The target was a bacterial PIN domain-containing protein.

Target sequence: MIAADTSAWVDYSKGVESSCSKHLEAAIFDGSLTMPAPVLFEILSAPGLTKEAEKSILELPRLEITTGFWDRAGRLRRAILKIGLKARSMDCLIAQNCIDHGIGLIASDRDFRHYLKFGLKIV

Starting binder sequence: MNEEELRRDLDELAREAEKAAEELAEVAKTGSEEEWRRKWEEKKREFLRKANKFYDKHDVDLSIAIEIAFLIVRMAKKYWKNQ

Predicted starting complex, target first:
């Protein structure tokens, strides 16, 4: 099972030739793609989302929020901020969701590298 | 942004994806997996060329980008089960 950040979906839709686009396509076709809860939130919040796109997104397997997730995510963000690194709240929620499940993340945003020492796997 | 023009252009992308899906389905019935994959890359490239013109012409938000991504996925999805 593997997860994807919103940036991977955008890159794929534009035809960006990258390892992220290739990994995303492979995960879709082999049925290993999962949807992090914070990524689902971002997609579903878009005002122009059609019913067809929503249906397709909702059919993907999801990474459930586990007991203590919010505490762990908050502490993760604090740890990164304390060492002077950028840690956007949404990125931290996505990273913690993946860490809790032991799932690798497809992402082109290099800020996710800040989470590697906290157990995030980047594809 | 002209919302009517954006909707018309998006509907045209959807029709192009459906035409490509029909062609890929035909290759899946009669061709090898390698023939299908070559055709898939060809049709994906053709579709993306048109989608990039769409991106050049319109302000594309996340919902539209996701819709375009799923048009690409749907071009292939019918044929994956026939493998």
């Amino acid at each position: 099972m593997i997860a994807a950040d919103t940036s991977a979906w955008v890159d794929y839709s534009k035809g960006v030739e990258s390892s992220c686009s290739k990994h995303l396509e492979a995960a879709i076709f082999d049925g290993s793609l999962t949807m992090p809860a914070p990524v689902l939130f971002e997609i579903l919040s878009a005002p122009g989302l059609t019913k067809e796109a929503e249906k397709s997104i909702l059919e993907l397997p999801r990474l459930e929020i586990t007991t203590g997730f919010w505490d762990r995510a908050g502490r993760l963000r604090r740890a990164i901020l304390k060492i002077g690194l950028k840690a956007r709240s949404m990125d931290c929620l996505i990273a913690q969701n993946c860490i809790d499940h032991g799932i690798g993340l497809i992402a082109s945003d290099r800020d996710f590298r800040h989470y590697l020492k906290f157990g995030l796997k980047i594809v | 942004m002209n919302e009517e023009e954006l909707r018309r252009d998006l509907d045209e992308l959807a029709r192009e994806a459906e035409k490509a899906a029909e062609e890929l389905a035909e290759v899946a019935k009669t061709g090898s997996e390698e023939e299908w994959r070559r055709k898939w890359e060809e049709k994906k490239r053709e579709f993306l060329r048109k989608a990039n013109k769409f991106y050049d012409k319109h302000d594309v938000d996340l919902s539209i980008a996701i819709e375009i991504a799923f048009l690409i996925v749907r071009m292939a999805k019918k044929y994956w089960k026939n493998q």

All structures described here were predicted, and every change in binding was computed from them rather than measured.

The first variant made the swap I66T in the binder's third helix and was predicted to bind more weakly than the starting design, which remained the reference. Isoleucine had packed against target W9 and I43, whereas threonine kept only I43. The shorter, more polar side chain probably covered this hydrophobic patch less well. New contacts elsewhere, from binder R7 to the backbone of target G48 and from binder F70 to target L60, did not make up the difference.

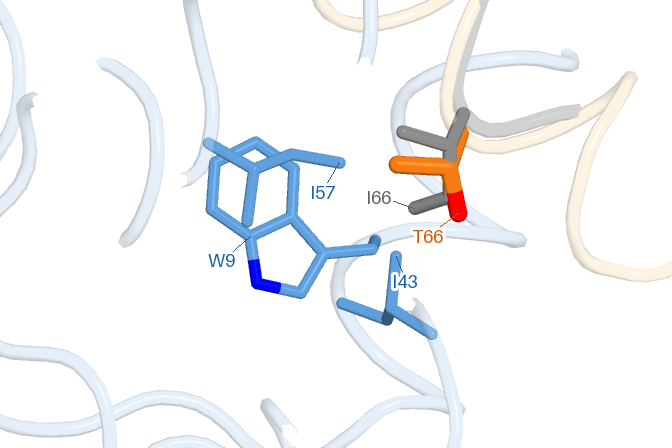
The binder's I66T swap, with the old side chain in gray, the new one in orange, and target W9, I43 and I57 in blue. These views use one predicted model apiece and draw its polar contacts as dashes; the text goes by what most predictions agree on, which may be fewer bonds.

W40I, in the second helix, gave a far poorer predicted binder. The tryptophan had rested against target E25 and F29, and isoleucine found no lasting contact with the target. Hydrophobic character alone seemed insufficient here without the reach and broad face of the indole ring.

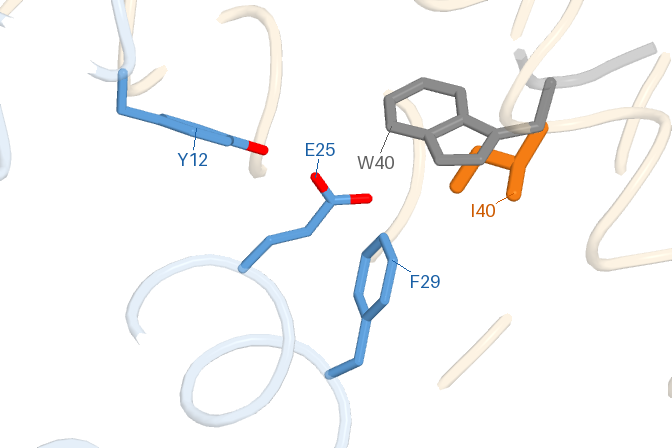
W40I on the binder, with target Y12, E25 and F29.

With K44L, one turn along the same helix, the design was much less likely to bind, by the model. Lysine had formed a salt bridge with target E25, which an uncharged leucine cannot do. That loss was a plausible cause, but the variant could not be placed on the target with confidence, so its contacts were unknown.

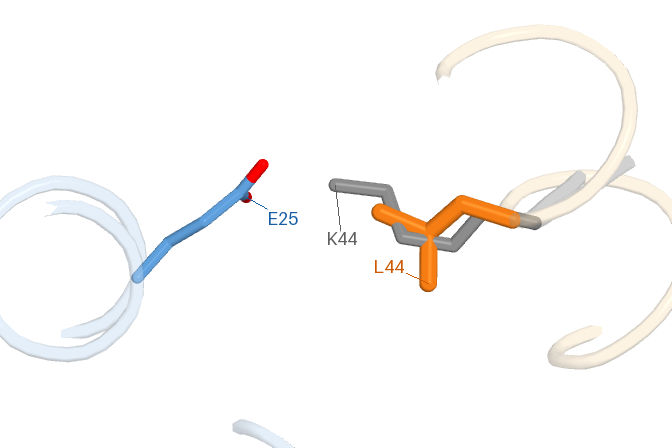
The binder's K44L swap beside target E25.

Predicted affinity was far lower for I68Q in the third helix. Isoleucine had lain against target S13, and the glutamine variant yielded no reliable arrangement of the complex. A flexible amide may have been a poor substitute for compact nonpolar packing, even beside a polar serine.

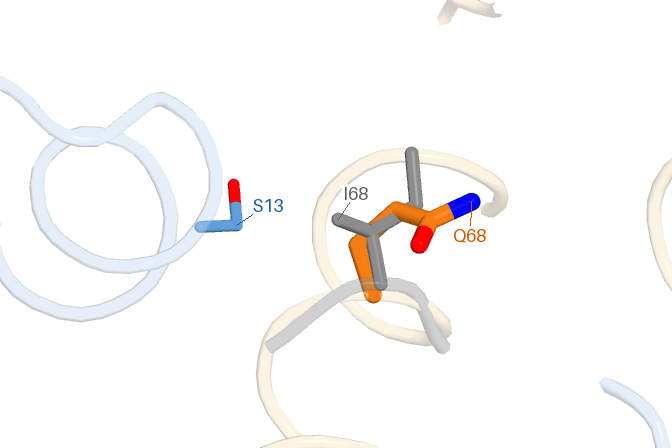
I68Q on the binder, shown with target S13.

The V73F variant, also altered in the third helix, was a poorer predicted binder. Both valine and phenylalanine touched target I28, and binder Y55 and A65 gained hydrogen bonds to target S13. The contacts therefore did not explain the decline, though the ring may have been awkward to accommodate in a space suited to valine.

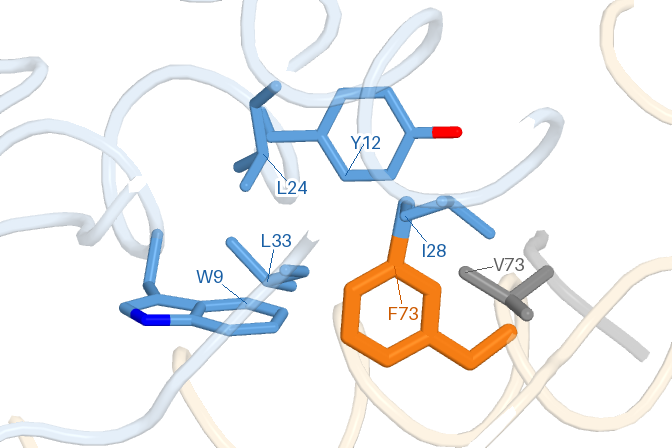
The binder's V73F swap among target W9, Y12, L24, I28 and L33.

A69L, in the middle of the third helix, was predicted to bind much more weakly. Alanine had sat against target W9 and S13. Leucine retained only W9, and the neighboring binder residue I68 also lost its contact with S13. This suggested a close approach between the proteins, where a methyl group fitted and a larger side chain pushed the surfaces apart.

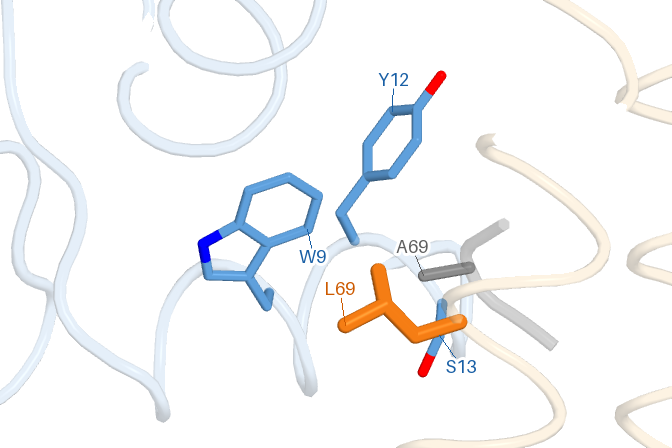
A69L on the binder, with target W9, Y12 and S13.

L62A, at the start of the third helix, left predicted affinity about the same and was not kept. Leucine had packed against target E42, while alanine only grazed target T6 and V10. Binder S63 lost its contact with target G48, but binder Y55 and A65 gained contacts with target S13, which may have offset the losses.

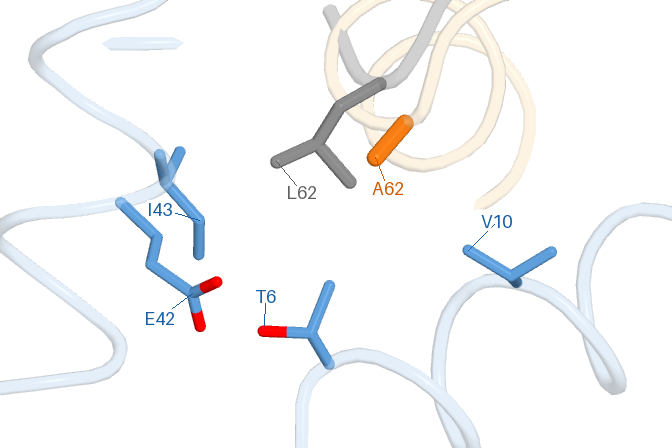
The binder's L62A swap near target T6, V10, E42 and I43.

L48E, in the second helix, lowered predicted affinity. Both side chains lay against G15 in a target loop, so no lost contact accounted for the result. A possible cost was shielding a carboxylate from water against a glycine, which offers no positive charge in return.

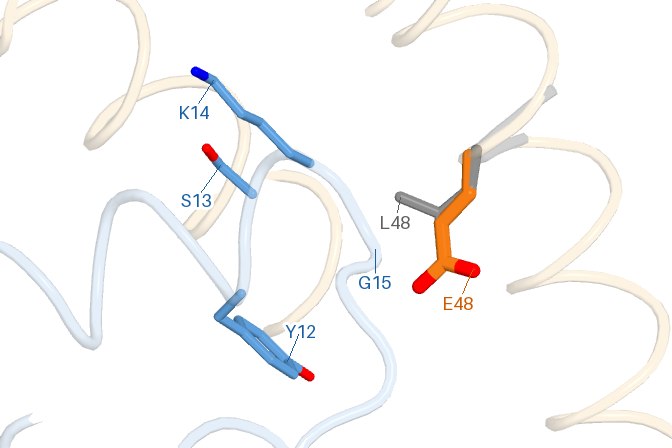
L48E on the binder, alongside target Y12, S13, K14 and G15.

The variant carrying R7Y in the first helix was predicted to bind more tightly, and it replaced the starting design as the reference. Arginine had only brushed target T50, and tyrosine made similarly faint contact with target G48. Such marginal contacts left the gain unexplained, although an uncharged ring may have suited the edge of this target loop better than a long, charged side chain.

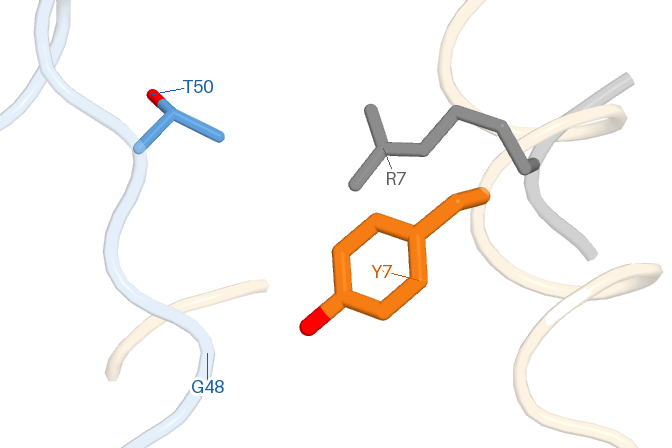
The binder's R7Y swap with target G48 and T50.

On that background, F70W in the third helix made little difference to predicted binding and was set aside. Tryptophan preserved the phenylalanine's packing against target W9, S56 and I57 and added a hydrogen bond to S56. Binder S63 also gained one to the backbone of target G48. These bonds may have done little more than repay the cost of taking polar groups out of water.

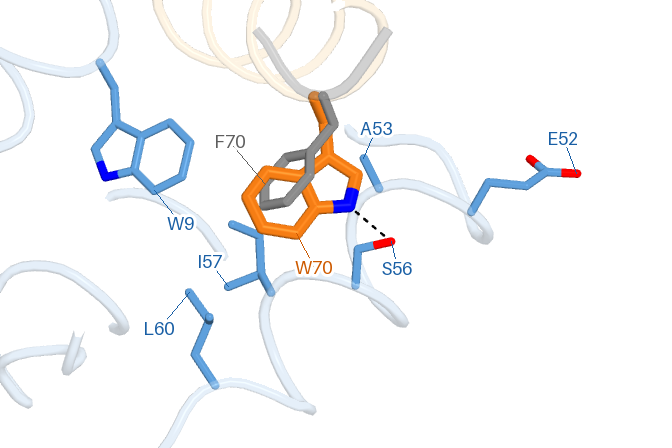
F70W on the binder, with target W9, E52, A53, S56, I57 and L60.

F70L, at the same position, produced a better predicted binder and joined R7Y in the reference. Leucine packed against target A53 and S56, where phenylalanine had met W9, S56 and I57. Hydrogen bonds also appeared between binder W40 and target E25 and between binder R74 and target S56. Since the two aromatic residues had performed alike, the smaller aliphatic side chain perhaps let the helices settle together in a way that neither ring allowed.

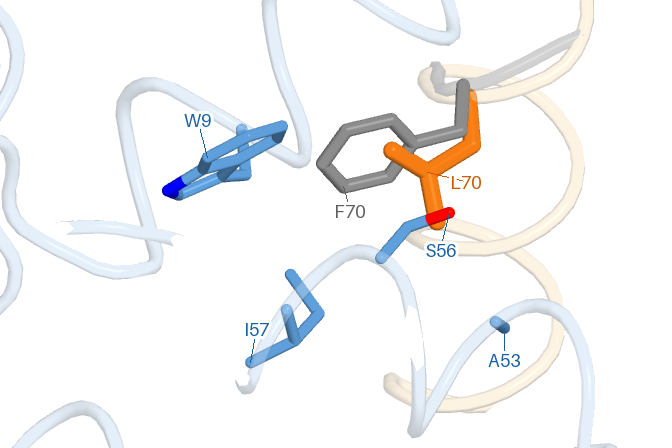
The binder's F70L swap beside target W9, A53, S56 and I57.

K81R, in the loop near the binder's C terminus, was about as likely to bind as the reference, by the model, and was not adopted. Neither lysine nor arginine engaged the target consistently, although binder W80 lost a contact with target I28. The result was in keeping with an exchange of like charges outside the interface.

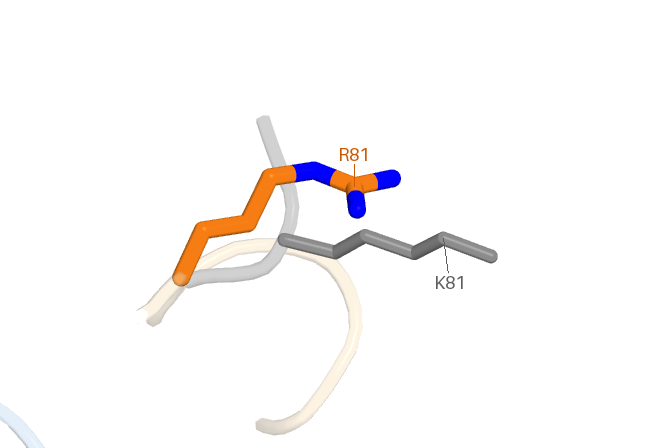
K81R on the binder, with no target residue close enough to be drawn.

Predicted affinity was essentially unchanged by A65L in the third helix, so alanine stayed. Leucine extended the contact from target V10 to S13 and K14, and binder N52 gained a hydrogen bond to the backbone of target K14. Meanwhile, binder Y55 shifted its hydrogen bond to the backbone of target S13, and binder W40 lost its hold on target E25. The extra bulk appeared to trade contacts in one region for contacts in another.

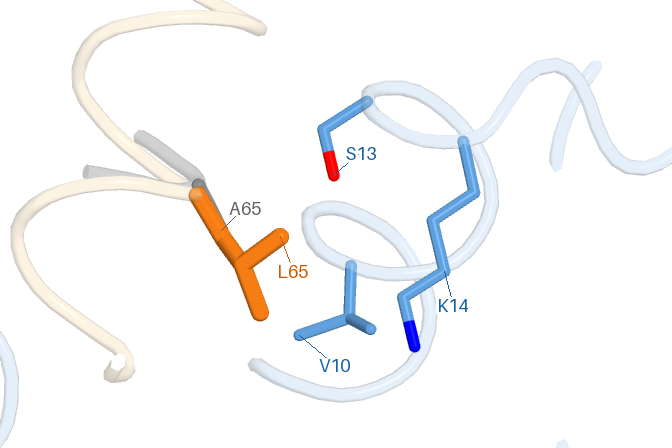
The binder's A65L swap with target V10, S13 and K14.

K44R, in the second helix, was predicted to bind more weakly than the reference. Arginine kept the salt bridge to target E25 and added one to target E17, but binder W40 lost its contacts with E25, and binder W80 no longer met target I28. Taken with K44L, this suggested that the site favored both the charge and the shape of lysine, with the broader guanidinium group disturbing nearby packing.

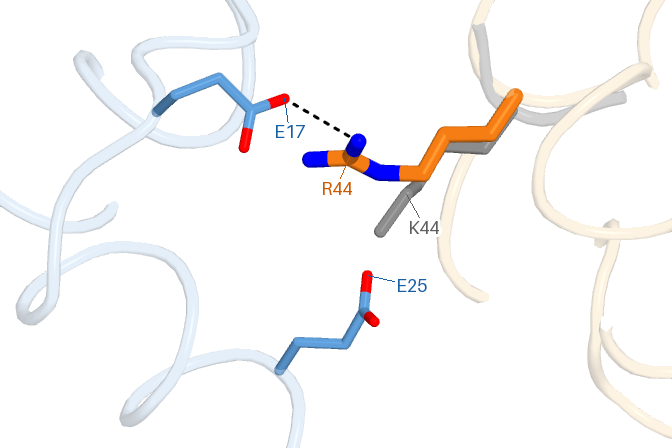
K44R on the binder, shown with target E17 and E25.

S63G, near the start of the third helix, raised predicted affinity and was carried into the reference with R7Y and F70L. Serine had packed against target loop residues A46, G48 and L49, which glycine only skimmed. Around it, binder D61 gained a hydrogen bond to the backbone of target G48, binder I64 came against that same residue, and binder V73 reached target Y12.

Removing the side chain probably let its neighbors approach the loop more closely. Farther away, target E25 lost its contacts with binder W40 but was also no longer close to the like charge of binder E41, which may have eased some repulsion.

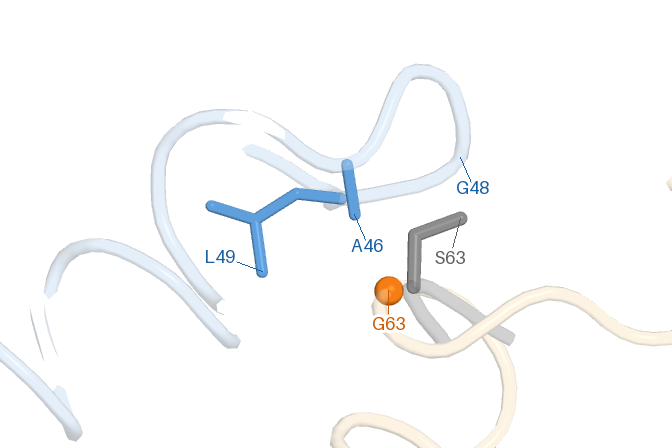
The binder's S63G swap next to target A46, G48 and L49.

G63I, made at that new glycine, gave a much poorer predicted binder. Isoleucine itself packed against target I43 and A46, and some contacts formed farther along the helix. However, binder D61 and I64 lost their contacts with target G48, and binder L62 parted from target I43. The ordering of glycine, then serine, then isoleucine supported the idea that bulk here held the surrounding residues away from the target.

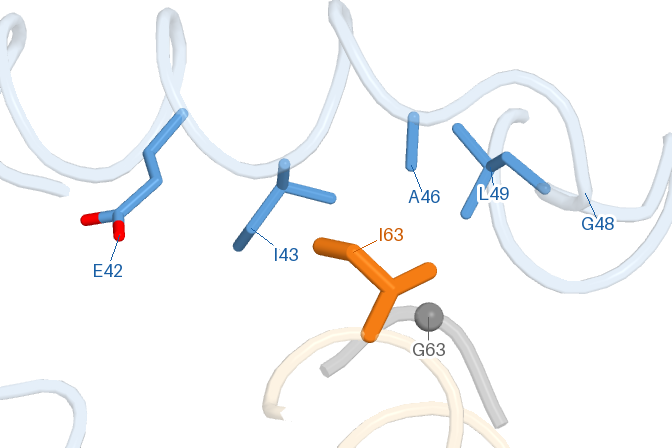
G63I on the binder, with target E42, I43, A46, G48 and L49.

The R74H variant, changed in the third helix, was predicted to bind about as tightly as the reference and was not retained. Arginine had by then made only glancing contact with target E52 and S56, and histidine made none that persisted. The position seemed to contribute little in this background.

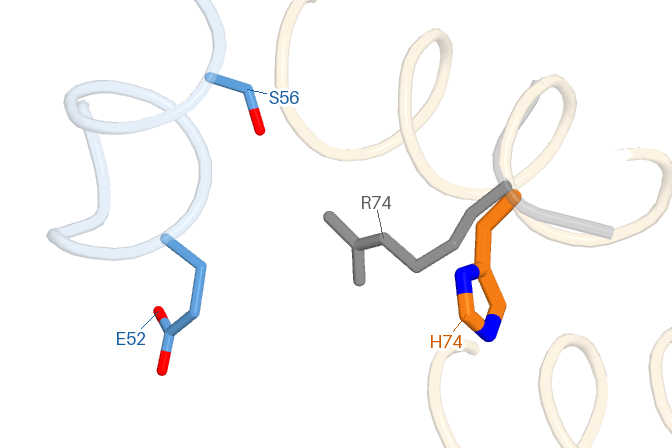
The binder's R74H swap near target E52 and S56.

A65M was neither a better nor a poorer predicted binder, and the reference stood. Methionine packed against target V10, where alanine had only lightly touched V10 and S13. Binder N52 gained a hydrogen bond to the backbone of target K14 and binder W40 returned to target E25, but binder E41 also drew near that acid, and binder I68 lost target S13. As with leucine at this position, gains and losses appeared to cancel.

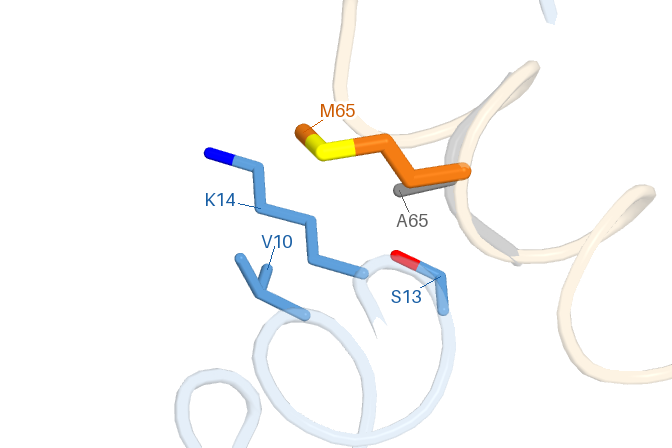
A65M on the binder, alongside target V10, S13 and K14.

The best design overall was R7Y/S63G/F70L. It was predicted to bind far more tightly than the starting design, and its interface was modelled with confidence.

Final binder sequence: MNEEELYRDLDELAREAEKAAEELAEVAKTGSEEEWRRKWEEKKREFLRKANKFYDKHDVDLGIAIEIALLIVRMAKKYWKNQ

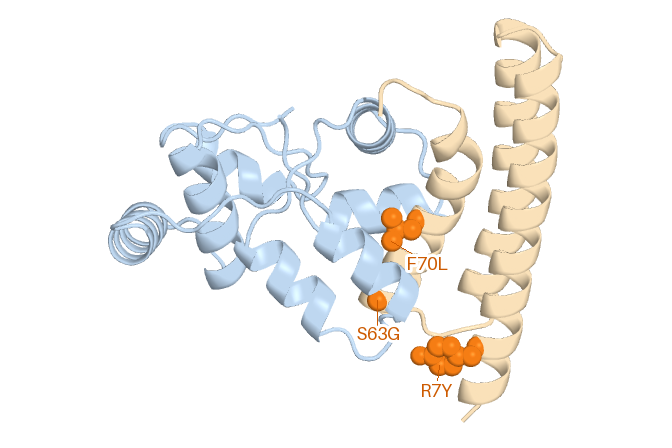
The whole final complex, with the target in pale blue, the binder in pale orange and the side chains that differ from the start as orange spheres.

Against this target, the predictions favored a largely nonpolar face on the binder's third helix, with side chains closely matched in size to the surface. Binder I66 covered target W9, I43 and I57, and binder I68 lay on target S13; polar replacements were disfavored at both. Small residues were preferred at binder position 63, beside the target's G48 loop, and at 69, against target W9 and S13. Valine did better than phenylalanine at 73. At 70, leucine did better than the aromatic residues, and in the final complex it met target W9, A53 and S56.

On the second helix, the predictions favored the large ring of W40 against target F29, lysine at 44 paired with target E25, and nonpolar L48 over target G15. Tyrosine was preferred to arginine at binder position 7, for unclear reasons. Binder Y55, D61, I64, E67, I72, A76 and W80 also contacted the target but were never varied, while the swaps tried at 62, 65, 74 and 81 made little difference.

The changes to avoid, by the model, were added bulk at binder positions 63, 69 and 73, polar or charged groups at 48, 66 and 68, and the loss of W40 or K44. Extra contacts at a single position were a poor guide to predicted affinity, which seemed to depend more on whether a side chain let its neighbors fit the target as well.